Reading a nanobody interface with PyrR

An arginine on a helix stands out in this site, among short alanines and acidic side chains on helices and an adjoining loop. The target is PyrR, a bifunctional pyr operon regulator and uracil phosphoribosyltransferase from Gammaproteobacteria. All structures and binding effects here are computed, not measured.

Target sequence: MSNALPDIEPLLETLATEVAAMIDAEGSERCALVGIHQGGAWLARALQQRLALSAEPGTLDIAFYRDDLALGGMQADVRPTRMPINIDGQVIILVDDILYTGRTIRAALNEIFDYGRPAGVRLAVLLERPGRDLPIQADIAAHHIDLPPRQRVKLRGPDPLHLVIEEARS

Starting nanobody: EVQLQESGGGLVQAGGSLRLSCAASGSSLSGLFTGWYRQAPGKQREVVAVIRKDGSTNYVDSVKGRFTISRDNAKNTVYLQMNSLKPEDTAVYYCNVIIRDGRVYAEWGKGTLVTVSS

Backbone model:
Amino acid sequence: MSNALPDIEPLLETLATEVAAMIDAEGSERCALVGIHQGGAWLARALQQRLALSAEPGTLDIAFYRDDLALGGMQADVRPTRMPINIDGQVIILVDDILYTGRTIRAALNEIFDYGRPAGVRLAVLLERPGRDLPIQADIAAHHIDLPPRQRVKLRGPDPLHLVIEEARS
Amino acid sequence: EVQLQESGGGLVQAGGSLRLSCAASGSSLSGLFTGWYRQAPGKQREVVAVIRKDGSTNYVDSVKGRFTISRDNAKNTVYLQMNSLKPEDTAVYYCNVIIRDGRVYAEWGKGTLVTVSS
């Protein structure tokens, strides 16, 4: 189908609207936004700003938890994860830019549960692609995009946030 | 079928006050997420204040302590009380409401212009 990219602003509005409704349903004091570095962290900040949320979003660096790390060593000096002080009993709204295979989300869940025992984790993504390797589904996806096999979509930013399509062949 | 109409905008001197109203028809605002947003010329629309289903409120930092959002369920209206107005508050102000009726979407008003002169 068309390779034309959607405008970012309508997608951000959709994402913010759906996240606002989720926060209302769960209760604002029970929810915490957490963004996966880098695109998810940019999006979590944009959501915080658009919804006037008082709490700073948490951030996750999932490099240590990726399943494509073949070596057994721990990575020192990874980008700091910043989680809300007390996630026990809270609903984590996990934010990422693109849901594709689900492997990034699996890594994020591993890291979250090392920090505590949230009551739940909800997944909000800007874009969803077909091609899951894992039984992982977003609770919120602003847009579904289906790209040819050699193309991928990336979120660039933070100022301005915008989407690009990249060709794998060069 | 929900329609929103803002009113109360106008020209005001810096340091002055205005009260914006957002009247709804076609659905009750009770228990709905409602917000006030603004768009200055050449800028993107930004949030000013929100009031949630449970009545809790939040504000963008630049208006904290000066603006107050409230909801009057009997009049089906959301208000924005704006005090200590500054020239940088000049914008078209919009209200919205988030609707859940099989899907989740926002309805927006047409906007009301606020001009703050120095």

Numbering is sequential along each chain, not an antibody scheme. Every replacement is in the binder, and each mutant is made from and compared with the reference, the best design so far.

Suppose someone swaps K to N at position 53, in CDR2. Is that an upgrade for binding?

Result: Yes, a large predicted upgrade. K53 rests against target D24. N53 keeps that contact and hydrogen-bonds to the D24 backbone, while binder V50 settles against target A52. The shorter amide may suit the backbone better than a long lysine does. This mutant becomes the reference.

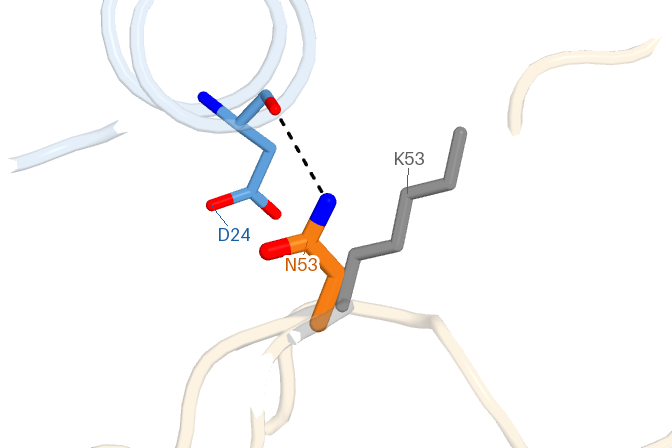
K to N at position 53 beside target D24, with the old side chain gray, the new one orange and target residues blue. In every panel, a dashed line is a polar contact in that particular model; a bond that most other predictions lack is treated as absent in the text.

Is the mutant with N to F at position 58, in CDR2, worse at binding than the reference?

Result: Yes, it is predicted to be much worse. N58 lies against target A52, whereas the mutant has no reliable placement. A rigid ring may be too bulky beside this loop.

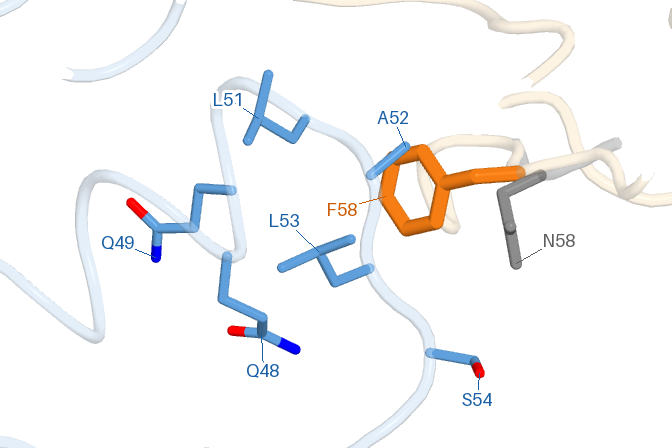
N to F at position 58, overlaid on the earlier pose, with target Q49, L51, A52 and S54.

How does A to Y at position 106, in CDR3, change engagement with the target?

Result: Predicted engagement weakens sharply. A106 only grazes target E13 and T17, and with tyrosine the binding arrangement becomes uncertain. There is probably little room against this helix.

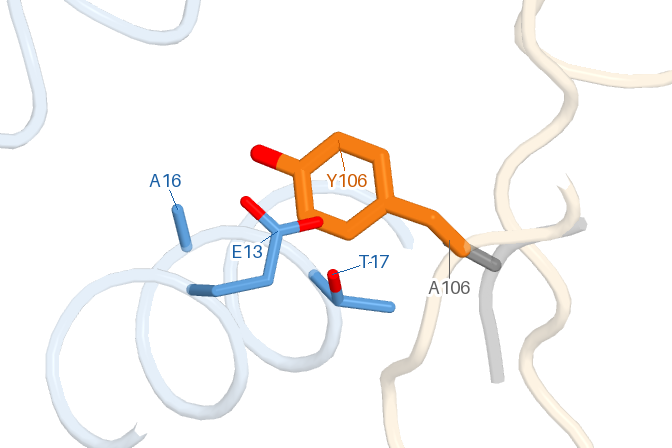
A to Y at position 106, overlaid on the earlier pose, with target E13, A16 and T17.

What does R to A at position 52, in CDR2, do to recognition of the target?

Result: Predicted recognition suffers. R52 hydrogen-bonds to the backbone of target L51. Alanine merely brushes target D24, and binder V50 loses its contact with target A52. A methyl group seems too short to fill this space.

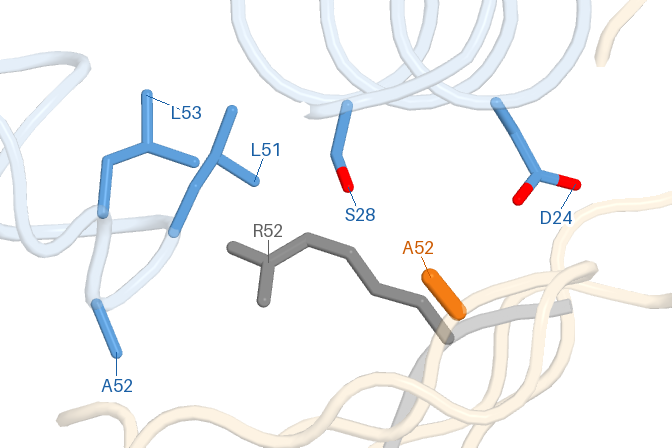
R to A at position 52, with target D24, S28, L51, A52 and L53.

Suppose R to G at position 52, D to S at position 54 and I to E at position 98 are introduced together. What happens to binding?

Result: It is expected to weaken greatly, and no dependable pose emerges. The replacements remove R52's bond to the target L51 backbone, D54's faint contact with target S28, and the hydrophobic side chain that CDR3 rests on target T17. Their effects cannot be separated.

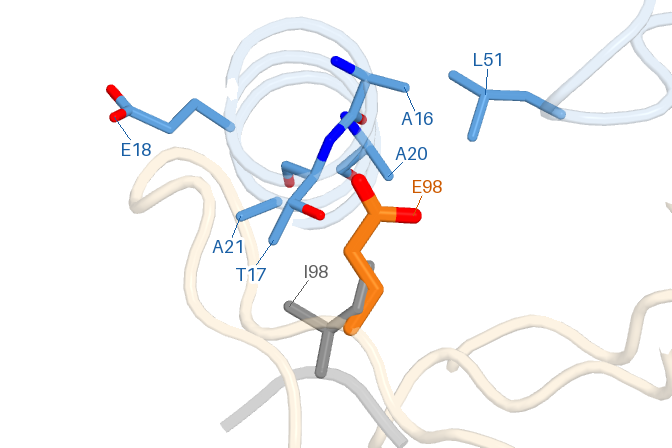
I to E at position 98, overlaid on the earlier pose, with target T17, A20, A21 and L51.

After N to Y at position 53, Y to M at position 59 and Y to K at position 105, how well does the nanobody bind?

Result: Far less well, by prediction, with no convincing placement. In the reference, N53 bonds to the target D24 backbone, while Y59 and Y105 only skim target A52 and T17, respectively. Losing the asparagine is a plausible cause, but any of the three could contribute.

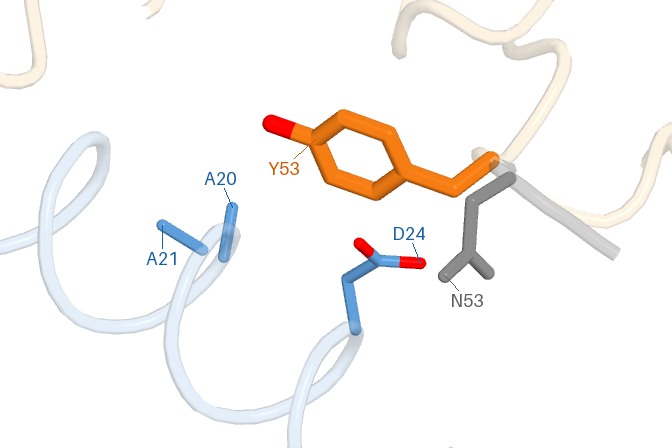
N to Y at position 53, with target A20, A21 and D24.

Suppose someone swaps A to Q at position 106. Is that an upgrade?

Result: No, a large predicted downgrade. Alanine's light touch on target E13 and T17 gives way to an uncertain pose. Glutamine is flexible and polar, yet fails as tyrosine does, which points to size as the problem.

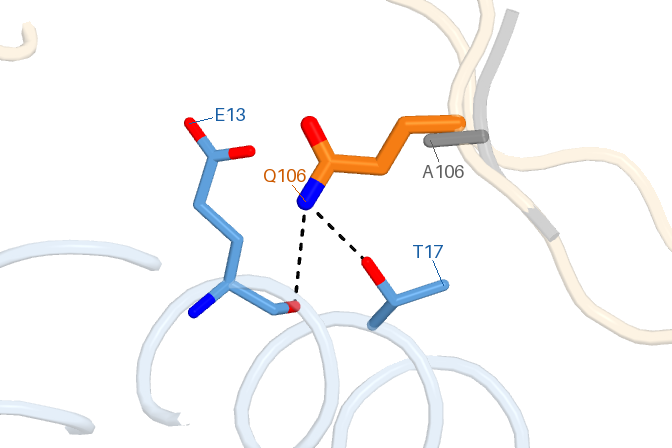
A to Q at position 106, with target E13 and T17.

Is the mutant with S to P at position 56, in CDR2, worse at binding than the reference?

Result: Yes, the prediction is worse. S56 grazes target S28, while proline makes no lasting contact. Binder R52 gains a salt bridge with target D24, but binder F33 leaves target A20. Proline's constrained backbone may reshape the loop unfavorably.

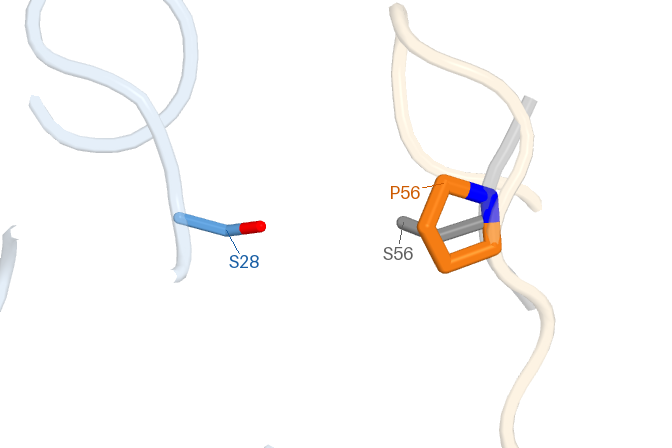
S to P at position 56, with target S28.

How does I to N at position 98 change engagement?

Result: Modelled engagement weakens greatly. I98 sits against target T17, and the asparagine mutant cannot be placed reliably. Together with the earlier mutant containing glutamate here, this suggests a need for a hydrophobic side chain.

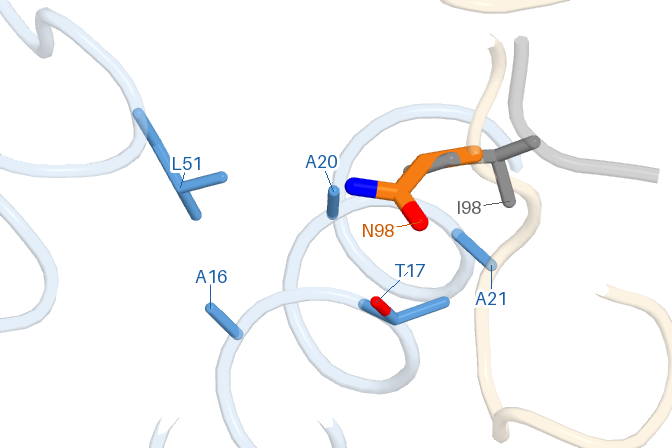
I to N at position 98, overlaid on the earlier pose, with target T17, A20, A21 and L51.

What does A to S at position 106 do to recognition?

Result: Predicted recognition improves. Where alanine hardly reaches them, serine nestles against target E13 and T17 and hydrogen-bonds to E13. A hydroxyl apparently adds a donor without excess bulk. Binder Y37 now bonds to and leans on target R50, and binder F33 shifts from target A20 to L51. Binder V47 and V104 lose contact with target R50 and E18, respectively. This mutant becomes the reference.

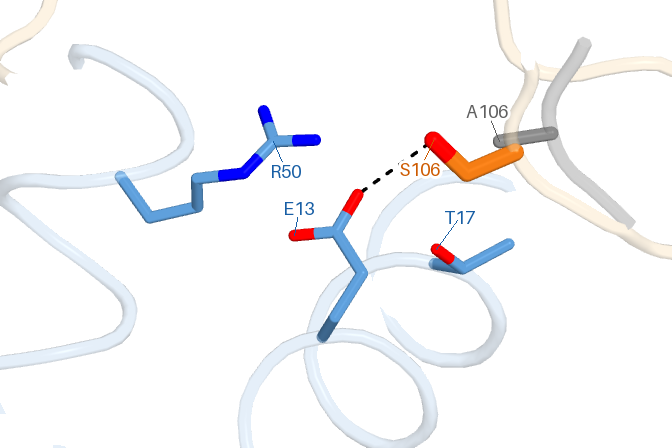
A to S at position 106, with target E13, T17 and R50.

Suppose D to V at position 54, in CDR2, is introduced. What happens to binding?

Result: It is predicted to weaken. D54 lies near the like charge of target E29, and valine has no persistent target contact. Removing that repulsion might seem helpful, but binder Y37 loses its hold on target R50, and binder R52 loses a bond to the target A52 backbone. The cost may be indirect, through loop shape.

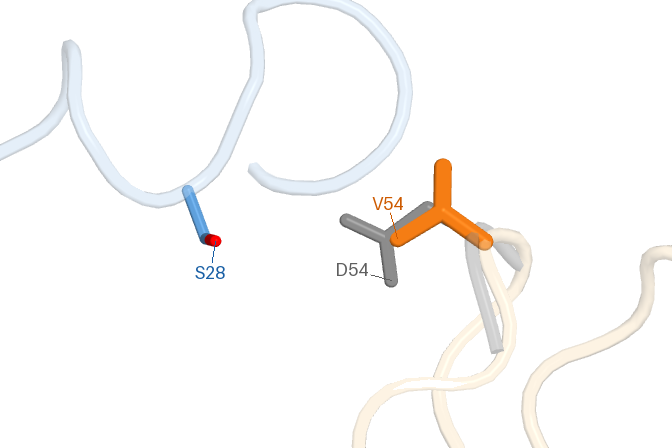
D to V at position 54, with target S28.

After N to Y at position 96, in CDR3, how well does the nanobody bind?

Result: Much less well in the prediction. N96 hydrogen-bonds to target R50, whereas tyrosine leaves the pose in doubt. A compact amide can accept a bond from arginine, and a large ring probably crowds it.

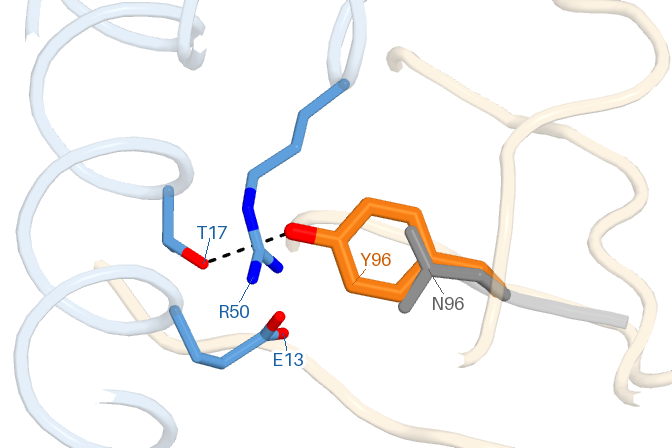
N to Y at position 96, with target E13, T17 and R50.

Suppose someone swaps Y to F at position 105, in CDR3. Is that an upgrade?

Result: No, the prediction is more of a wash. Either ring just brushes target T17, so the hydroxyl seems dispensable. Binder R100 gains contact with target A21, while binder R52 loses its bond to the target L51 backbone and binder N58 comes off target A52. The reference stays.

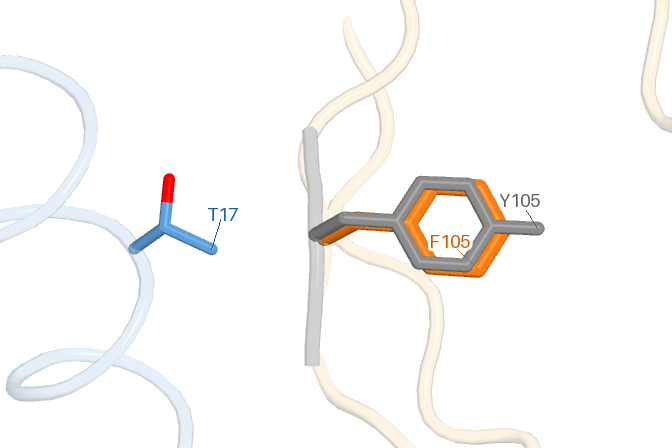
Y to F at position 105, with target T17.

Is the mutant with G to P at position 31, R to W at position 52 and S to N at position 56 worse at binding than the reference?

Result: No, it is predicted to be better. W52 trades arginine's bonds to the target L51 and A52 backbone for packing against target A20 and I23, a nonpolar surface suited to a broad ring. N56 hydrogen-bonds to target S28, where serine had no stable contact.

Neither glycine nor proline at CDR1 position 31 holds the target, but neighboring L32 now lies against target A20, A21 and D24. Binder N53 stops packing against target D24, and binder N58 loses a bond to target S54. No single replacement can take the credit, and all three pass into the new reference.

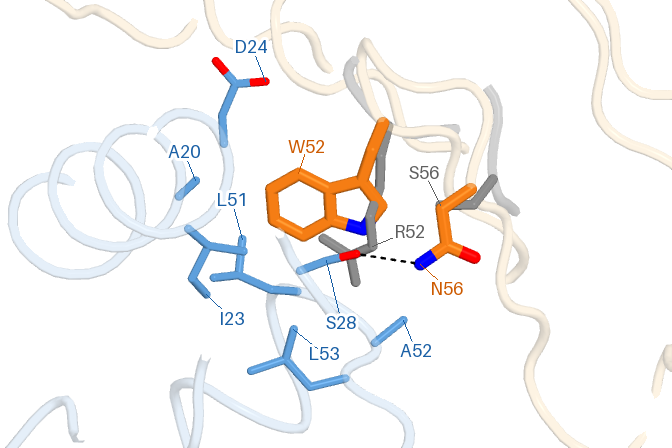
R to W at position 52 and S to N at position 56, with target A20, I23, D24 and S28.

How does V to E at position 50, in CDR2, change engagement?

Result: Computed engagement weakens sharply. Both side chains rest on target A52, and binder R100 loses its bond to the target A21 backbone. These contacts hardly explain so large a drop, though burying a charge against alanine may be costly.

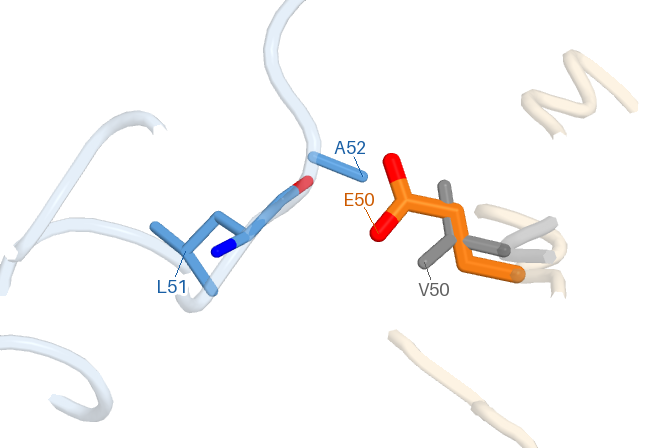
V to E at position 50, with target L51 and A52.

What does R to N at position 100, in CDR3, do to recognition?

Result: Predicted recognition looks essentially the same. R100 bonds to the target A21 backbone and forms a salt bridge with target D24, while asparagine keeps neither. These interactions may add little once competition from water is considered. The reference stays.

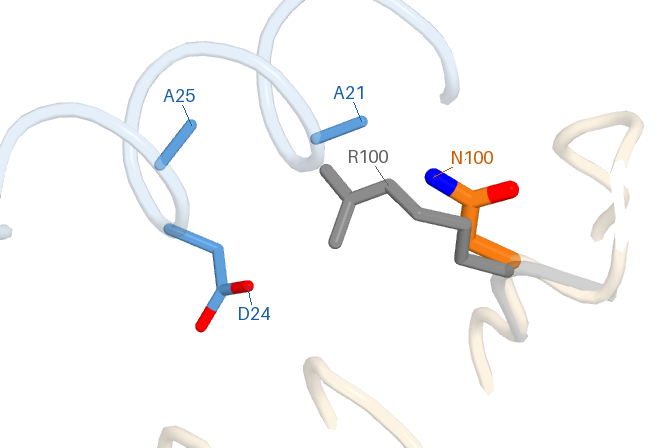
R to N at position 100, with target A21, D24 and A25.

Suppose R to A at position 100 is introduced. What happens to binding?

Result: Little change is expected. Alanine also gives up the contacts with target A21 and D24, supporting the idea that this salt bridge is optional. The reference keeps its arginine.

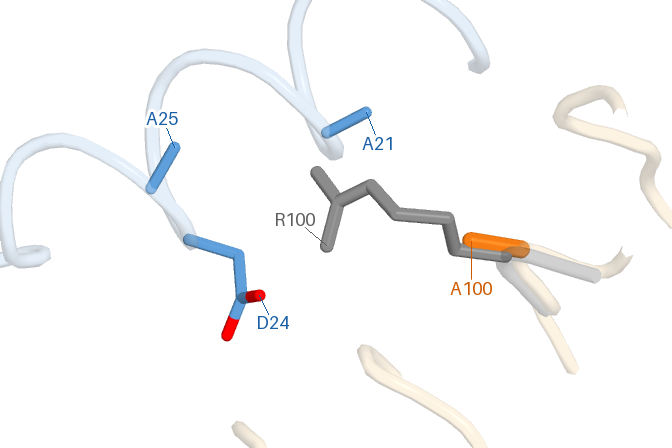
R to A at position 100, with target A21, D24 and A25.

After N to F at position 56, how well does the nanobody bind?

Result: About as well as before, by prediction. The hydrogen bond to target S28 gives way to ring packing against target S28 and E29. The position appears to accept either kind of contact, and the reference keeps N56.

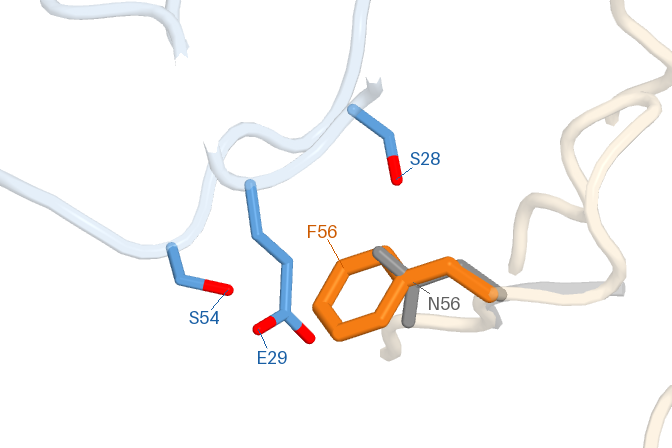
N to F at position 56, with target S28, E29 and S54.

The best design overall carries P31, W52, N53, N56 and S106. Its interface is modelled with confidence, and its predicted binding is far better than that of the start.

Final nanobody: EVQLQESGGGLVQAGGSLRLSCAASGSSLSPLFTGWYRQAPGKQREVVAVIWNDGNTNYVDSVKGRFTISRDNAKNTVYLQMNSLKPEDTAVYYCNVIIRDGRVYSEWGKGTLVTVSS

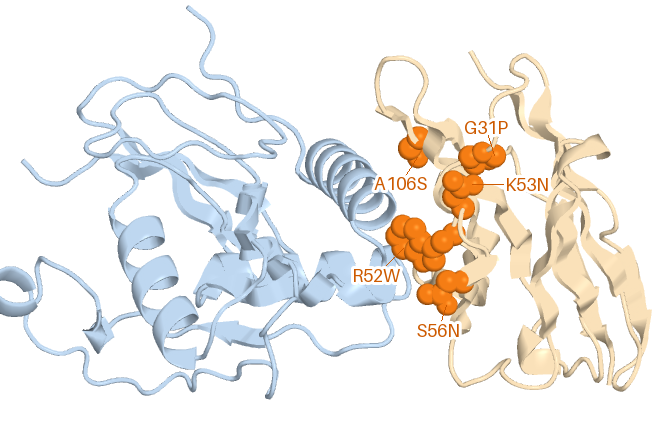
The final complex, with the target pale blue, the binder pale orange and side chains that differ from the start as orange spheres.

Against this target, the predictions favor compact polar groups around target E13 and R50: serine at binder position 106 and asparagine at 96, accompanied by framework Y37 and W108. They favor hydrophobic I98 on target T17 and V50 on target A52, with N58 beside that same loop. W52 covers target A20 and I23, though its benefit is seen only together with P31 and N56. Asparagine is preferred at 53, even though its contacts with target D24 are not prominent in the final model.

Binder positions 100 and 105 tolerate the replacements tried, and 56 accepts an amide or a ring. The predictions argue against bulk at 58, 96 and 106, a polar side chain at 98, glutamate at 50, alanine at 52, valine at 54 and proline at 56.